The target was a polymerase beta nucleotidyltransferase domain-containing protein, possibly represented here by just one of its domains: MLKGKSKIEEKITIATDYLKSLGCKEIILFGSLAIGDADEFSDIDLAVSGISPRTYFKTVTEISSKVGCKVDLITMDYISENFREKIRKEGRTLYAK

The starting binder was a nanobody with this sequence: QVQLVESGGGLVQAGGSLRLSCAASGRTDSIKIMGWFRQAPGKEREFVAAIILKYGETYYADSVKGRFTISRDNAKNTVYLQMNSLKPEDTAVYYCAALLETIDARDESLYDYWGQGTQVTVSS

Folding the sequences together gives this model.
């Protein structure tokens, strides 16, 4: 039975397609979903690069509604180098130009 | 809708230690980053340290790296600044601040909520 996993992967696809439409250079899934420690109610943790702060602030107000669940979005451009490395090492790359 | 209350400031000798606390109340679930800034007399306010509450990732100004440690207790909605090896140059009013999105933790202009500040004085 893959119903719960199929449903969460569909939401990840919706989020990825939306973020690509905004011109993101890179989209990484991280957190519990990336390491397989999540259930159907888990937040979607996404890291992106290549969007302006203005676009980022607009996106955070819209993305959870567009996806149909809570999405925690961070921008790679402003976090520490160590945190970027952790996200890339432990995360799952969904899109990269 | 968010209130921040600092405590733990005071007078300490150079080389000493002090621990600041910042307790958040109100709509604390909206806070993504909590940070510390400081302002010495006649100087601009400057970044000290910040923590991303959900992930525990920390940021430090170069001038405090290795001496100061920011930490969190999410159950109490509180962050701490442990200040070791204090120098007279660390004398300032220290402000706790809250940022509602995970973005540039060093940019004070992005922080929406501020505490009233606590004085730290380091004597020679």
């Amino acid at each position: 039975m893959l119903k719960g996993k199929s449903k969460i992967e569909e939401k990840i696809t919706i989020a990825t397609d939306y973020l690509k439409s905004l011109g993101c250079k890179e989209i990484i899934l991280f957190g519990s979903l990336a390491i397989g420690d999540a259930d159907e109610f888990s937040d979607i943790d996404l890291a992106v690069s290549g969007i302006s702060p203005r676009t980022y602030f607009k996106t955070v107000t819209e993305i959870s509604s567009k996806v149909g669940c809570k999405v925690d979005l961070i921008t790679m451009d402003y976090i520490s180098e160590n945190f970027r490395e952790k996200i890339r090492k432990e995360g799952r790359t969904l899109y990269a130009k | 809708q968010v209130q921040l209350v600092e405590s733990g400031g005071g007078l300490v000798q150079a080389g000493g230690s002090l621990r600041l606390s910042c307790a958040a109340s109100g709509r604390t679930d909206s806070i993504k980053i909590m940070g510390w800034f400081r302002q010495a007399p006649g100087k601009e306010r400057e970044f000290v340290a910040a923590i991303i509450l959900k992930y525990g990732e920390t940021y430090y100004a170069d001038s405090v790296k290795g001496r100061f440690t920011i930490s969190r207790d999410n159950a109490k909605n509180t962050v701490y600044l442990q200040m070791n090896s204090l120098k007279p140059e660390d004398t300032a009013v220290y402000y706790c601040a809250a940022l509602l999105e995970t973005i540039d933790a060093r940019d004070e202009s992005l922080y929406d909520y501020w505490g009233q500040g606590t004085q730290v004085t380091v004597s020679s």

Residues are numbered sequentially along each chain, not by an antibody scheme. Every structure and every effect on binding below is the estimate of a computer model, and none was measured.

The site spanned helices, strands and loops. The binder's CDR2 faced the target's acidic D43, D45 and D72, where binder K54 made salt bridges, and extended to target F30, I79, S80, F83 and K86. CDR3 lay against target P53, Y56, F57 and V60 on a helix, and against nearby I74 and Y78. Each mutant was made from the best design so far, the incumbent, and compared with it.

## Mutant 1: I103→S

Binder I103, in CDR3, packed against target P53, Y56, F57 and Y78. Changing it to serine decreased predicted affinity. The serine still reached F57 and Y78 but lost P53 and Y56, and was probably too small and polar to cover this ring-lined surface. The starting design remained the incumbent.

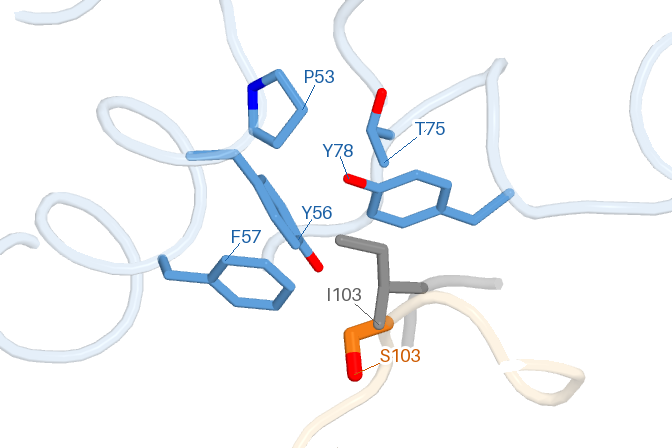
I103→S beside target P53, Y56, F57 and Y78, with the old side chain in gray, the new one in orange and target residues in blue. Here and below, any dashes link polar atoms that lie close in one sampled model; the text counts only contacts that most of the models share.

## Mutant 2: E101→F

Binder E101, also in CDR3, rested on target F57 and V60. With phenylalanine in its place, the design was more likely to bind, by the model. The ring touched the same residues, and binder K54 gained packing against target D72. A nonpolar ring presumably suited this hydrophobic patch better than a carboxylate, which is costly to draw out of water. This mutant became the incumbent.

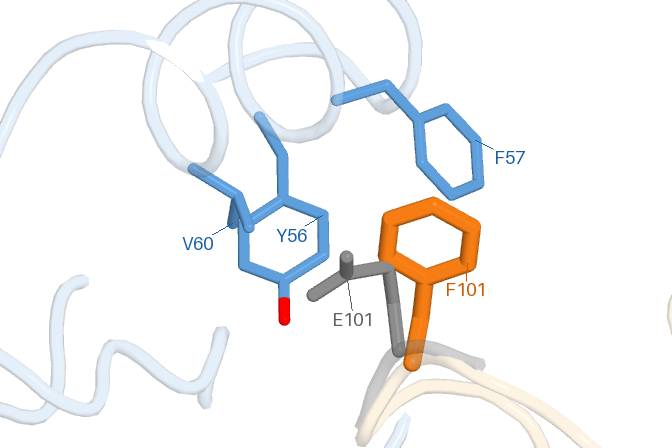
E101→F with target Y56, F57 and V60.

## Mutant 3: E57→I

In CDR2, binder E57 packed on target F83 and formed a salt bridge with target K86. Isoleucine here was predicted to impair binding severely. The model could not place the mutant with confidence, so no new contacts could be read. Isoleucine can form neither a salt bridge nor a side-chain hydrogen bond, which suggested that the position needed more than nonpolar packing. The edit was dropped.

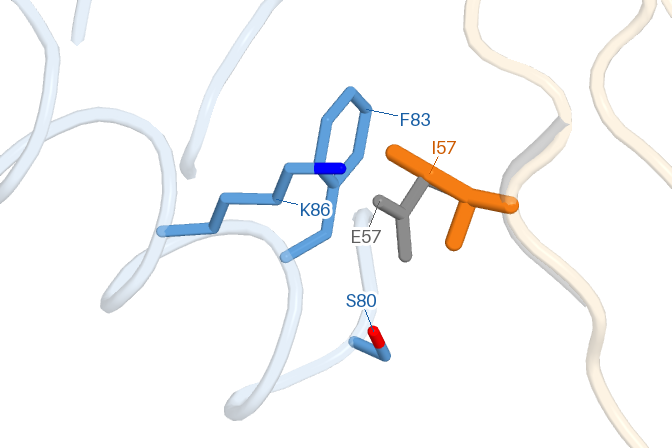
E57→I, overlaid on the incumbent's pose, with target S80, F83 and K86.

## Mutant 4: K32→Y, F101→Y, D104→Y

Three binder residues became tyrosine. K32, in CDR1, had only grazed target D72, F101 had packed on target F57 and V60, and D104 had lightly brushed target Y78. Predicted affinity fell sharply, and no reliable pose emerged. Added bulk at 32 or 104, or a hydroxyl on the hydrophobic patch at 101, might have been responsible, but the effects could not be separated. None of the edits was kept.

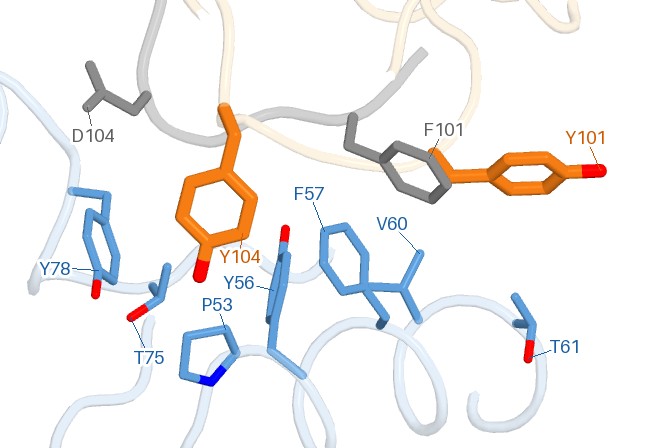
D104→Y and F101→Y near target Y56, F57, V60 and Y78.

## Mutant 5: E57→D, L99→A, F101→N

Before these edits, binder E57 touched target F83 and K86, L99 in CDR3 had no lasting contact, and F101 covered target F57 and V60. By the model, the mutant was less likely to bind.

D57 gave up the salt bridge but stayed on F83 and hydrogen-bonded to the side chain and backbone of target S80. A99 stayed clear of the target, and N101 kept F57 while losing V60. Binder K32 also gained a salt bridge to target D72, and binder T102 a hydrogen bond to target Y56. Losing the ring at 101 plausibly outweighed these polar gains, although no edit was isolated. The incumbent stood.

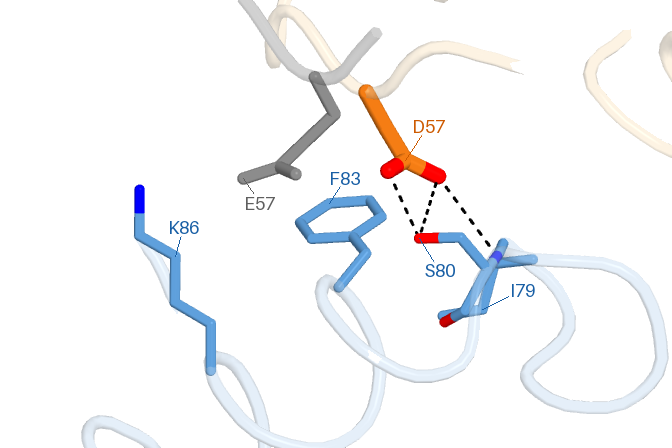
E57→D with target I79, S80, F83 and K86.

## Mutant 6: I103→M

In the incumbent, binder I103 lay against target Y56, F57 and Y78. Methionine left predicted affinity essentially unchanged. It touched the same aromatic residues, and binder K32 gained a salt bridge to target D72. Taken with the serine result, this suggested that position 103 needed a sizeable nonpolar side chain but tolerated different shapes. The incumbent kept its isoleucine.

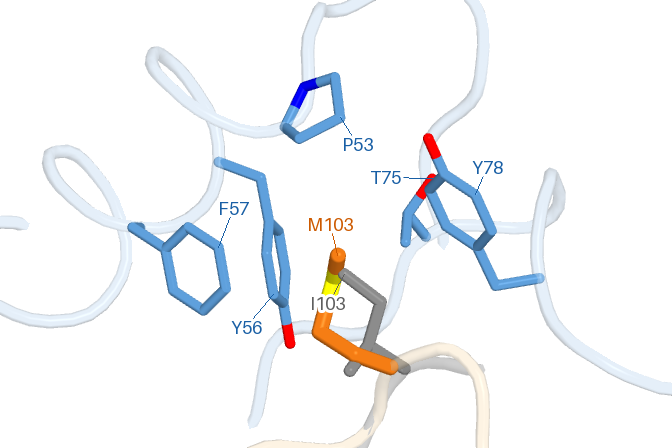
I103→M among target P53, Y56, F57 and Y78.

## Mutant 7: T102→S

Binder T102, in CDR3, hydrogen-bonded through its backbone to target Y56 and packed on target I74. Trimming it to serine was predicted to impair binding. Both interactions survived, so the contacts did not explain the decline. The missing methyl group may have meant looser packing or a more mobile loop. Threonine stayed.

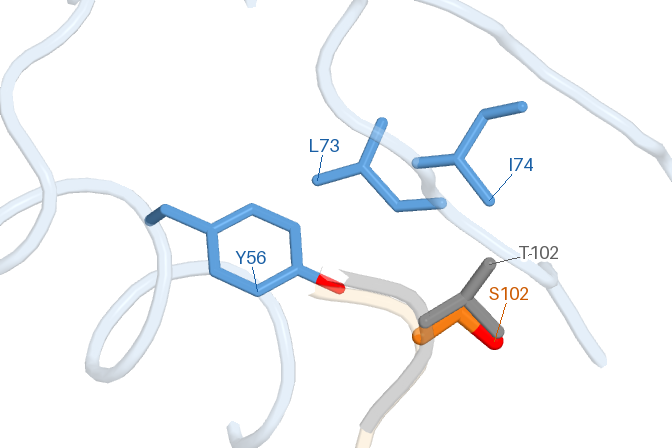
T102→S next to target Y56, L73 and I74.

## Mutant 8: E57→D, F101→N, A105→T, R106→P

Binder E57 had engaged target F83 and K86, and F101 target F57 and V60, whereas A105 and R106 in CDR3 made no persistent contact. This combination was far less likely to bind, by the model, which found no convincing placement for it. The first two edits had still allowed a pose in mutant 5, so a proline that constrained CDR3 was one possible aggravating factor. That remained untested, and all four edits were discarded.

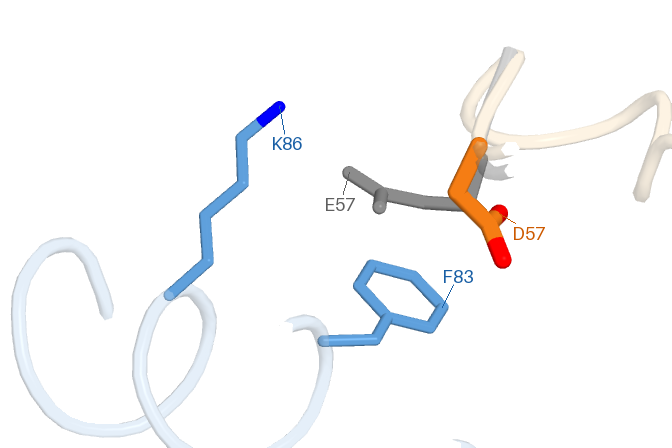
E57→D, superimposed on the incumbent's pose, with target F83 and K86.

## Mutant 9: E57→D, Y59→H, I103→M

Binder E57 contacted target F83 and K86, its CDR2 neighbour Y59 packed on target S80, and I103 sat on target Y56, F57 and Y78. When all three were changed, predicted affinity increased.

D57 traded the K86 salt bridge for hydrogen bonds to the side chain and backbone of S80, and packed on S80 and F83. H59 reached target I79 as well as S80, and M103 kept the isoleucine's partners. Binder I52 lost its contact with F83. Since methionine alone had been neutral, the gain probably came from the CDR2 pair fitting around S80. All three edits passed into the new incumbent.

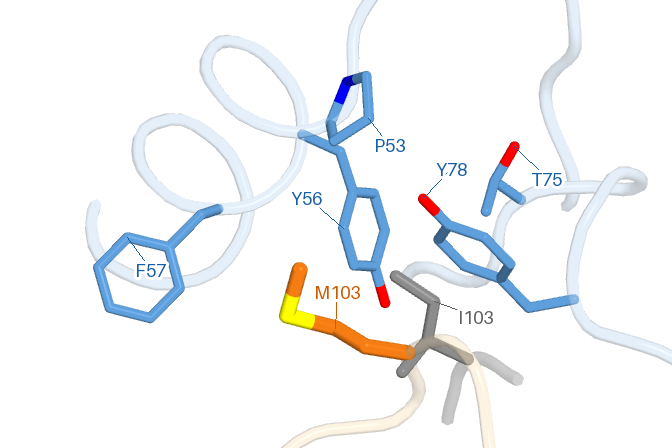
I103→M against target P53, Y56, F57 and Y78.

## Mutant 10: D57→W

Binder D57 now hydrogen-bonded to target S80 and packed on S80 and F83. Substituting tryptophan lowered predicted affinity.

The large ring spread over target F30, F83, K86 and I87, and the pose shifted. Binder I52 regained F83, and binder D104 formed a backbone-to-backbone hydrogen bond with target Y78. However, position 57 no longer bonded to S80, binder H59 lost I79 and S80, and binder Y55 lost F83. The new packing apparently did not repay the disruption of neighbouring contacts. Aspartate was retained.

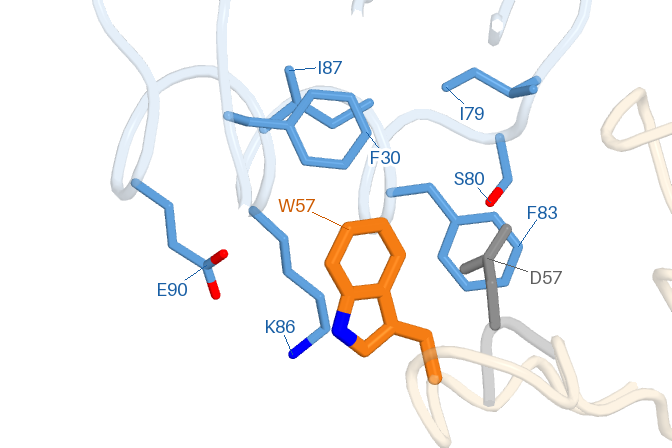
D57→W with target F30, S80, F83, K86 and I87.

## Mutant 11: D57→E

This edit lengthened binder D57, the partner of target S80 and F83, by a methylene group. The model rated the mutant less likely to bind. Glutamate preserved the hydrogen bonds to S80 and the contact with F83, but no longer packed on S80 and did not recover its earlier salt bridge to target K86. With charge unchanged, the comparison suggested that the shorter, less flexible aspartate fitted S80 more snugly. The incumbent was unchanged.

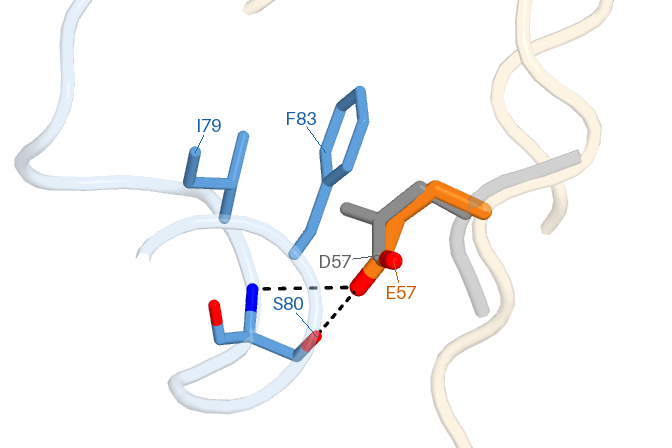
D57→E beside target I79, S80 and F83.

## Mutant 12: I52→F, L99→Q, L100→E, T102→M

Binder I52, in CDR2, only skimmed target Y78 and I79, and L99 and L100 had no stable contact. T102 packed on target I74, with its backbone bonded to target Y56. Together the edits were predicted to improve binding.

F52 packed on I79. M102 kept the threonine's interactions and also reached target D72, while binder M103 gained target P53. Q99 and E100 remained off the interface. Fuller packing at 52 and 102 was a reasonable explanation, though the credit could not be divided, and the other two edits might have influenced the loop's shape. This mutant became the incumbent.

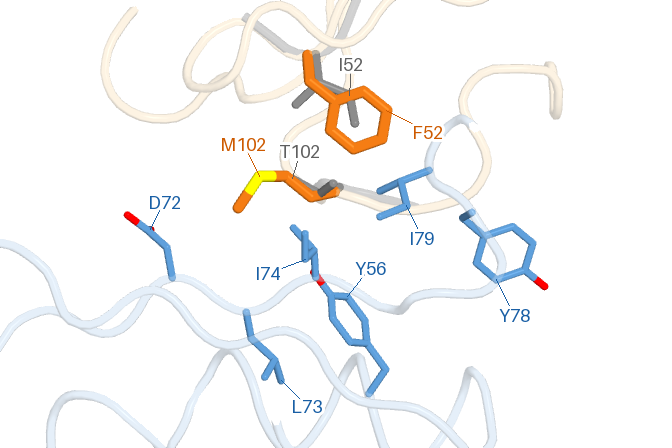
T102→M and I52→F with target Y56, D72, I74, Y78 and I79.

## Mutant 13: Y55→F, D57→T, F101→W, M102→L

Binder Y55, in CDR2, packed on target F30, D45, I74 and F83 and hydrogen-bonded to D45. D57 held target S80 and F83, F101 lay on target F57 and V60, and M102 touched target Y56, D72 and I74. The four edits brought a large decrease in predicted affinity.

F55 kept its packing but lacked the hydroxyl needed to bond with D45, and T57 retained only F83. W101 and L102 preserved their predecessors' contacts, with L102 adding target L73 and binder F52 adding F83. The lost CDR2 hydrogen bonds were the likeliest cause, although a poorer fit in CDR3 could not be excluded. Nothing was carried forward.

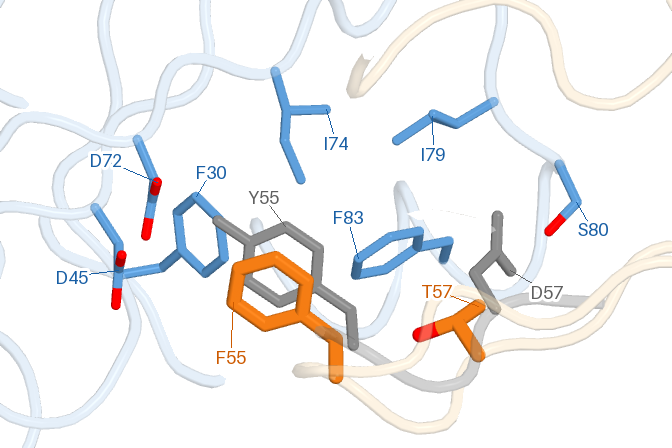
Y55→F and D57→T with target F30, D45, I74, S80 and F83.

## Mutant 14: D57→S, F101→G, M102→I

These edits replaced the binder side chains that met target S80 and F83 (D57), F57 and V60 (F101), and D72 and I74 (M102). They were predicted to impair binding greatly, and the mutant had no trustworthy pose. Glycine removed the ring at 101 and serine the carboxylate at 57, so both loops may have been weakened at once. The isoleucine's own effect was unknown. The incumbent held.

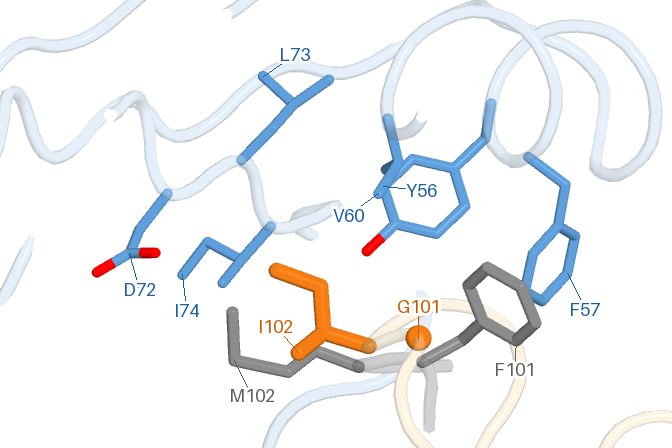
M102→I and F101→G near target Y56, F57, V60, D72 and I74.

## Mutant 15: H59→Y, M102→T, M103→I

Three binder positions reverted to their starting residues. H59 had packed on target I79 and S80, M102 had contacted target Y56, D72 and I74, and M103 had covered target P53, Y56, F57 and Y78. Predicted affinity dropped steeply.

Y59 kept its packing and added a hydrogen bond to the backbone of S80, while binder D57 stopped packing on S80. T102 lost D72, stayed on I74, and hydrogen-bonded to Y56 and the backbone of target L73. I103 added target T75. These mixed changes did not account for so large a fall, and showed that extra contacts need not raise predicted affinity. The reversions were set aside.

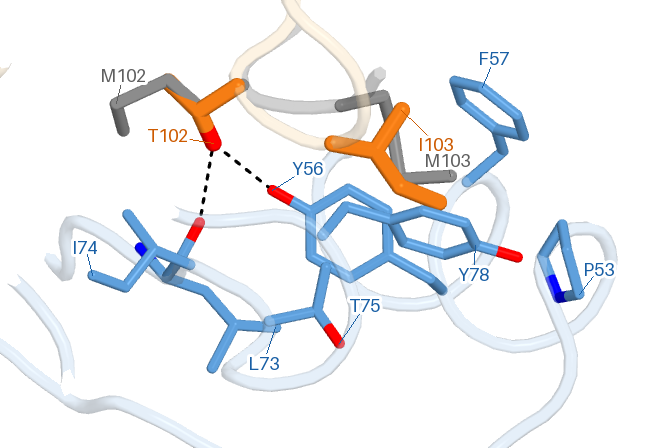
M103→I and M102→T with target P53, Y56, F57, L73, I74, T75 and Y78.

## Mutant 16: Y55→K

Binder Y55 set its ring against target F30, D45, I74 and F83, and its hydroxyl bonded to D45. With lysine there, the design was much less likely to bind, by the model, and could not be positioned confidently. Although lysine could in principle pair with D45, a flexible, charged chain was presumably a poor substitute for a ring among hydrophobic neighbours. Tyrosine was kept.

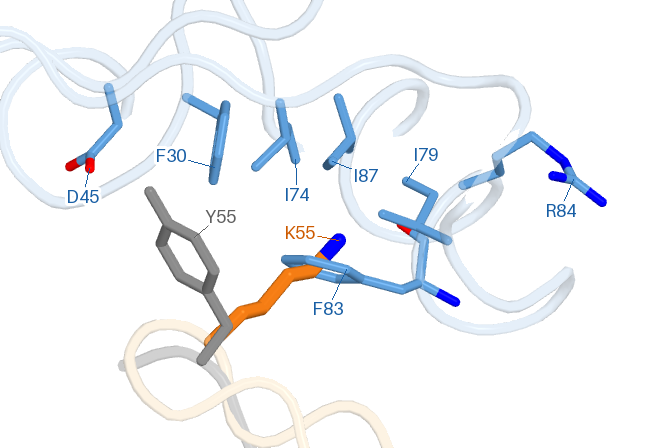
Y55→K, laid over the incumbent's pose, with target F30, D45, I74 and F83.

## The resulting design

The best design overall was mutant 12: QVQLVESGGGLVQAGGSLRLSCAASGRTDSIKIMGWFRQAPGKEREFVAAIFLKYGDTHYADSVKGRFTISRDNAKNTVYLQMNSLKPEDTAVYYCAAQEFMMDARDESLYDYWGQGTQVTVSS

It carried I52→F, E57→D, Y59→H, L99→Q, L100→E, E101→F, T102→M and I103→M. Its interface was modelled with confidence, and it was predicted to bind far better than the starting nanobody.

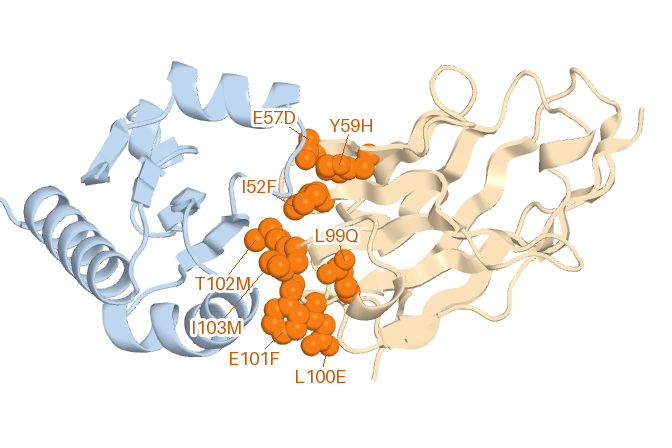
The final complex, with the target in pale blue, the binder in pale orange and side chains that differ from the start as orange spheres.

## What the predictions favored

In CDR2, the predictions favored precise polar contacts supported by rings. Binder Y55 combined hydrophobic packing with a hydrogen bond to target D45, and a short acid at 57 fitted target S80. F52 and H59 packed around target I79, though neither was tested alone. K54 paired with target D43, D45 and D72, but was never varied.

In CDR3, they favored substantial nonpolar side chains: phenylalanine at 101 for target F57 and V60, and methionine or isoleucine at 103 for target P53, Y56, F57 and Y78. Methionine at 102, adopted alongside other edits, covered target D72 and I74 while its backbone bonded to Y56.

The choices to avoid, by the model, were lysine at 55, isoleucine, tryptophan or the longer glutamate at 57, glutamate at 101, and serine at 102 or 103. Overall, the predictions favored nonpolar cover for the target's helical patch, with the hydrogen bonds to target D45 and S80 left intact.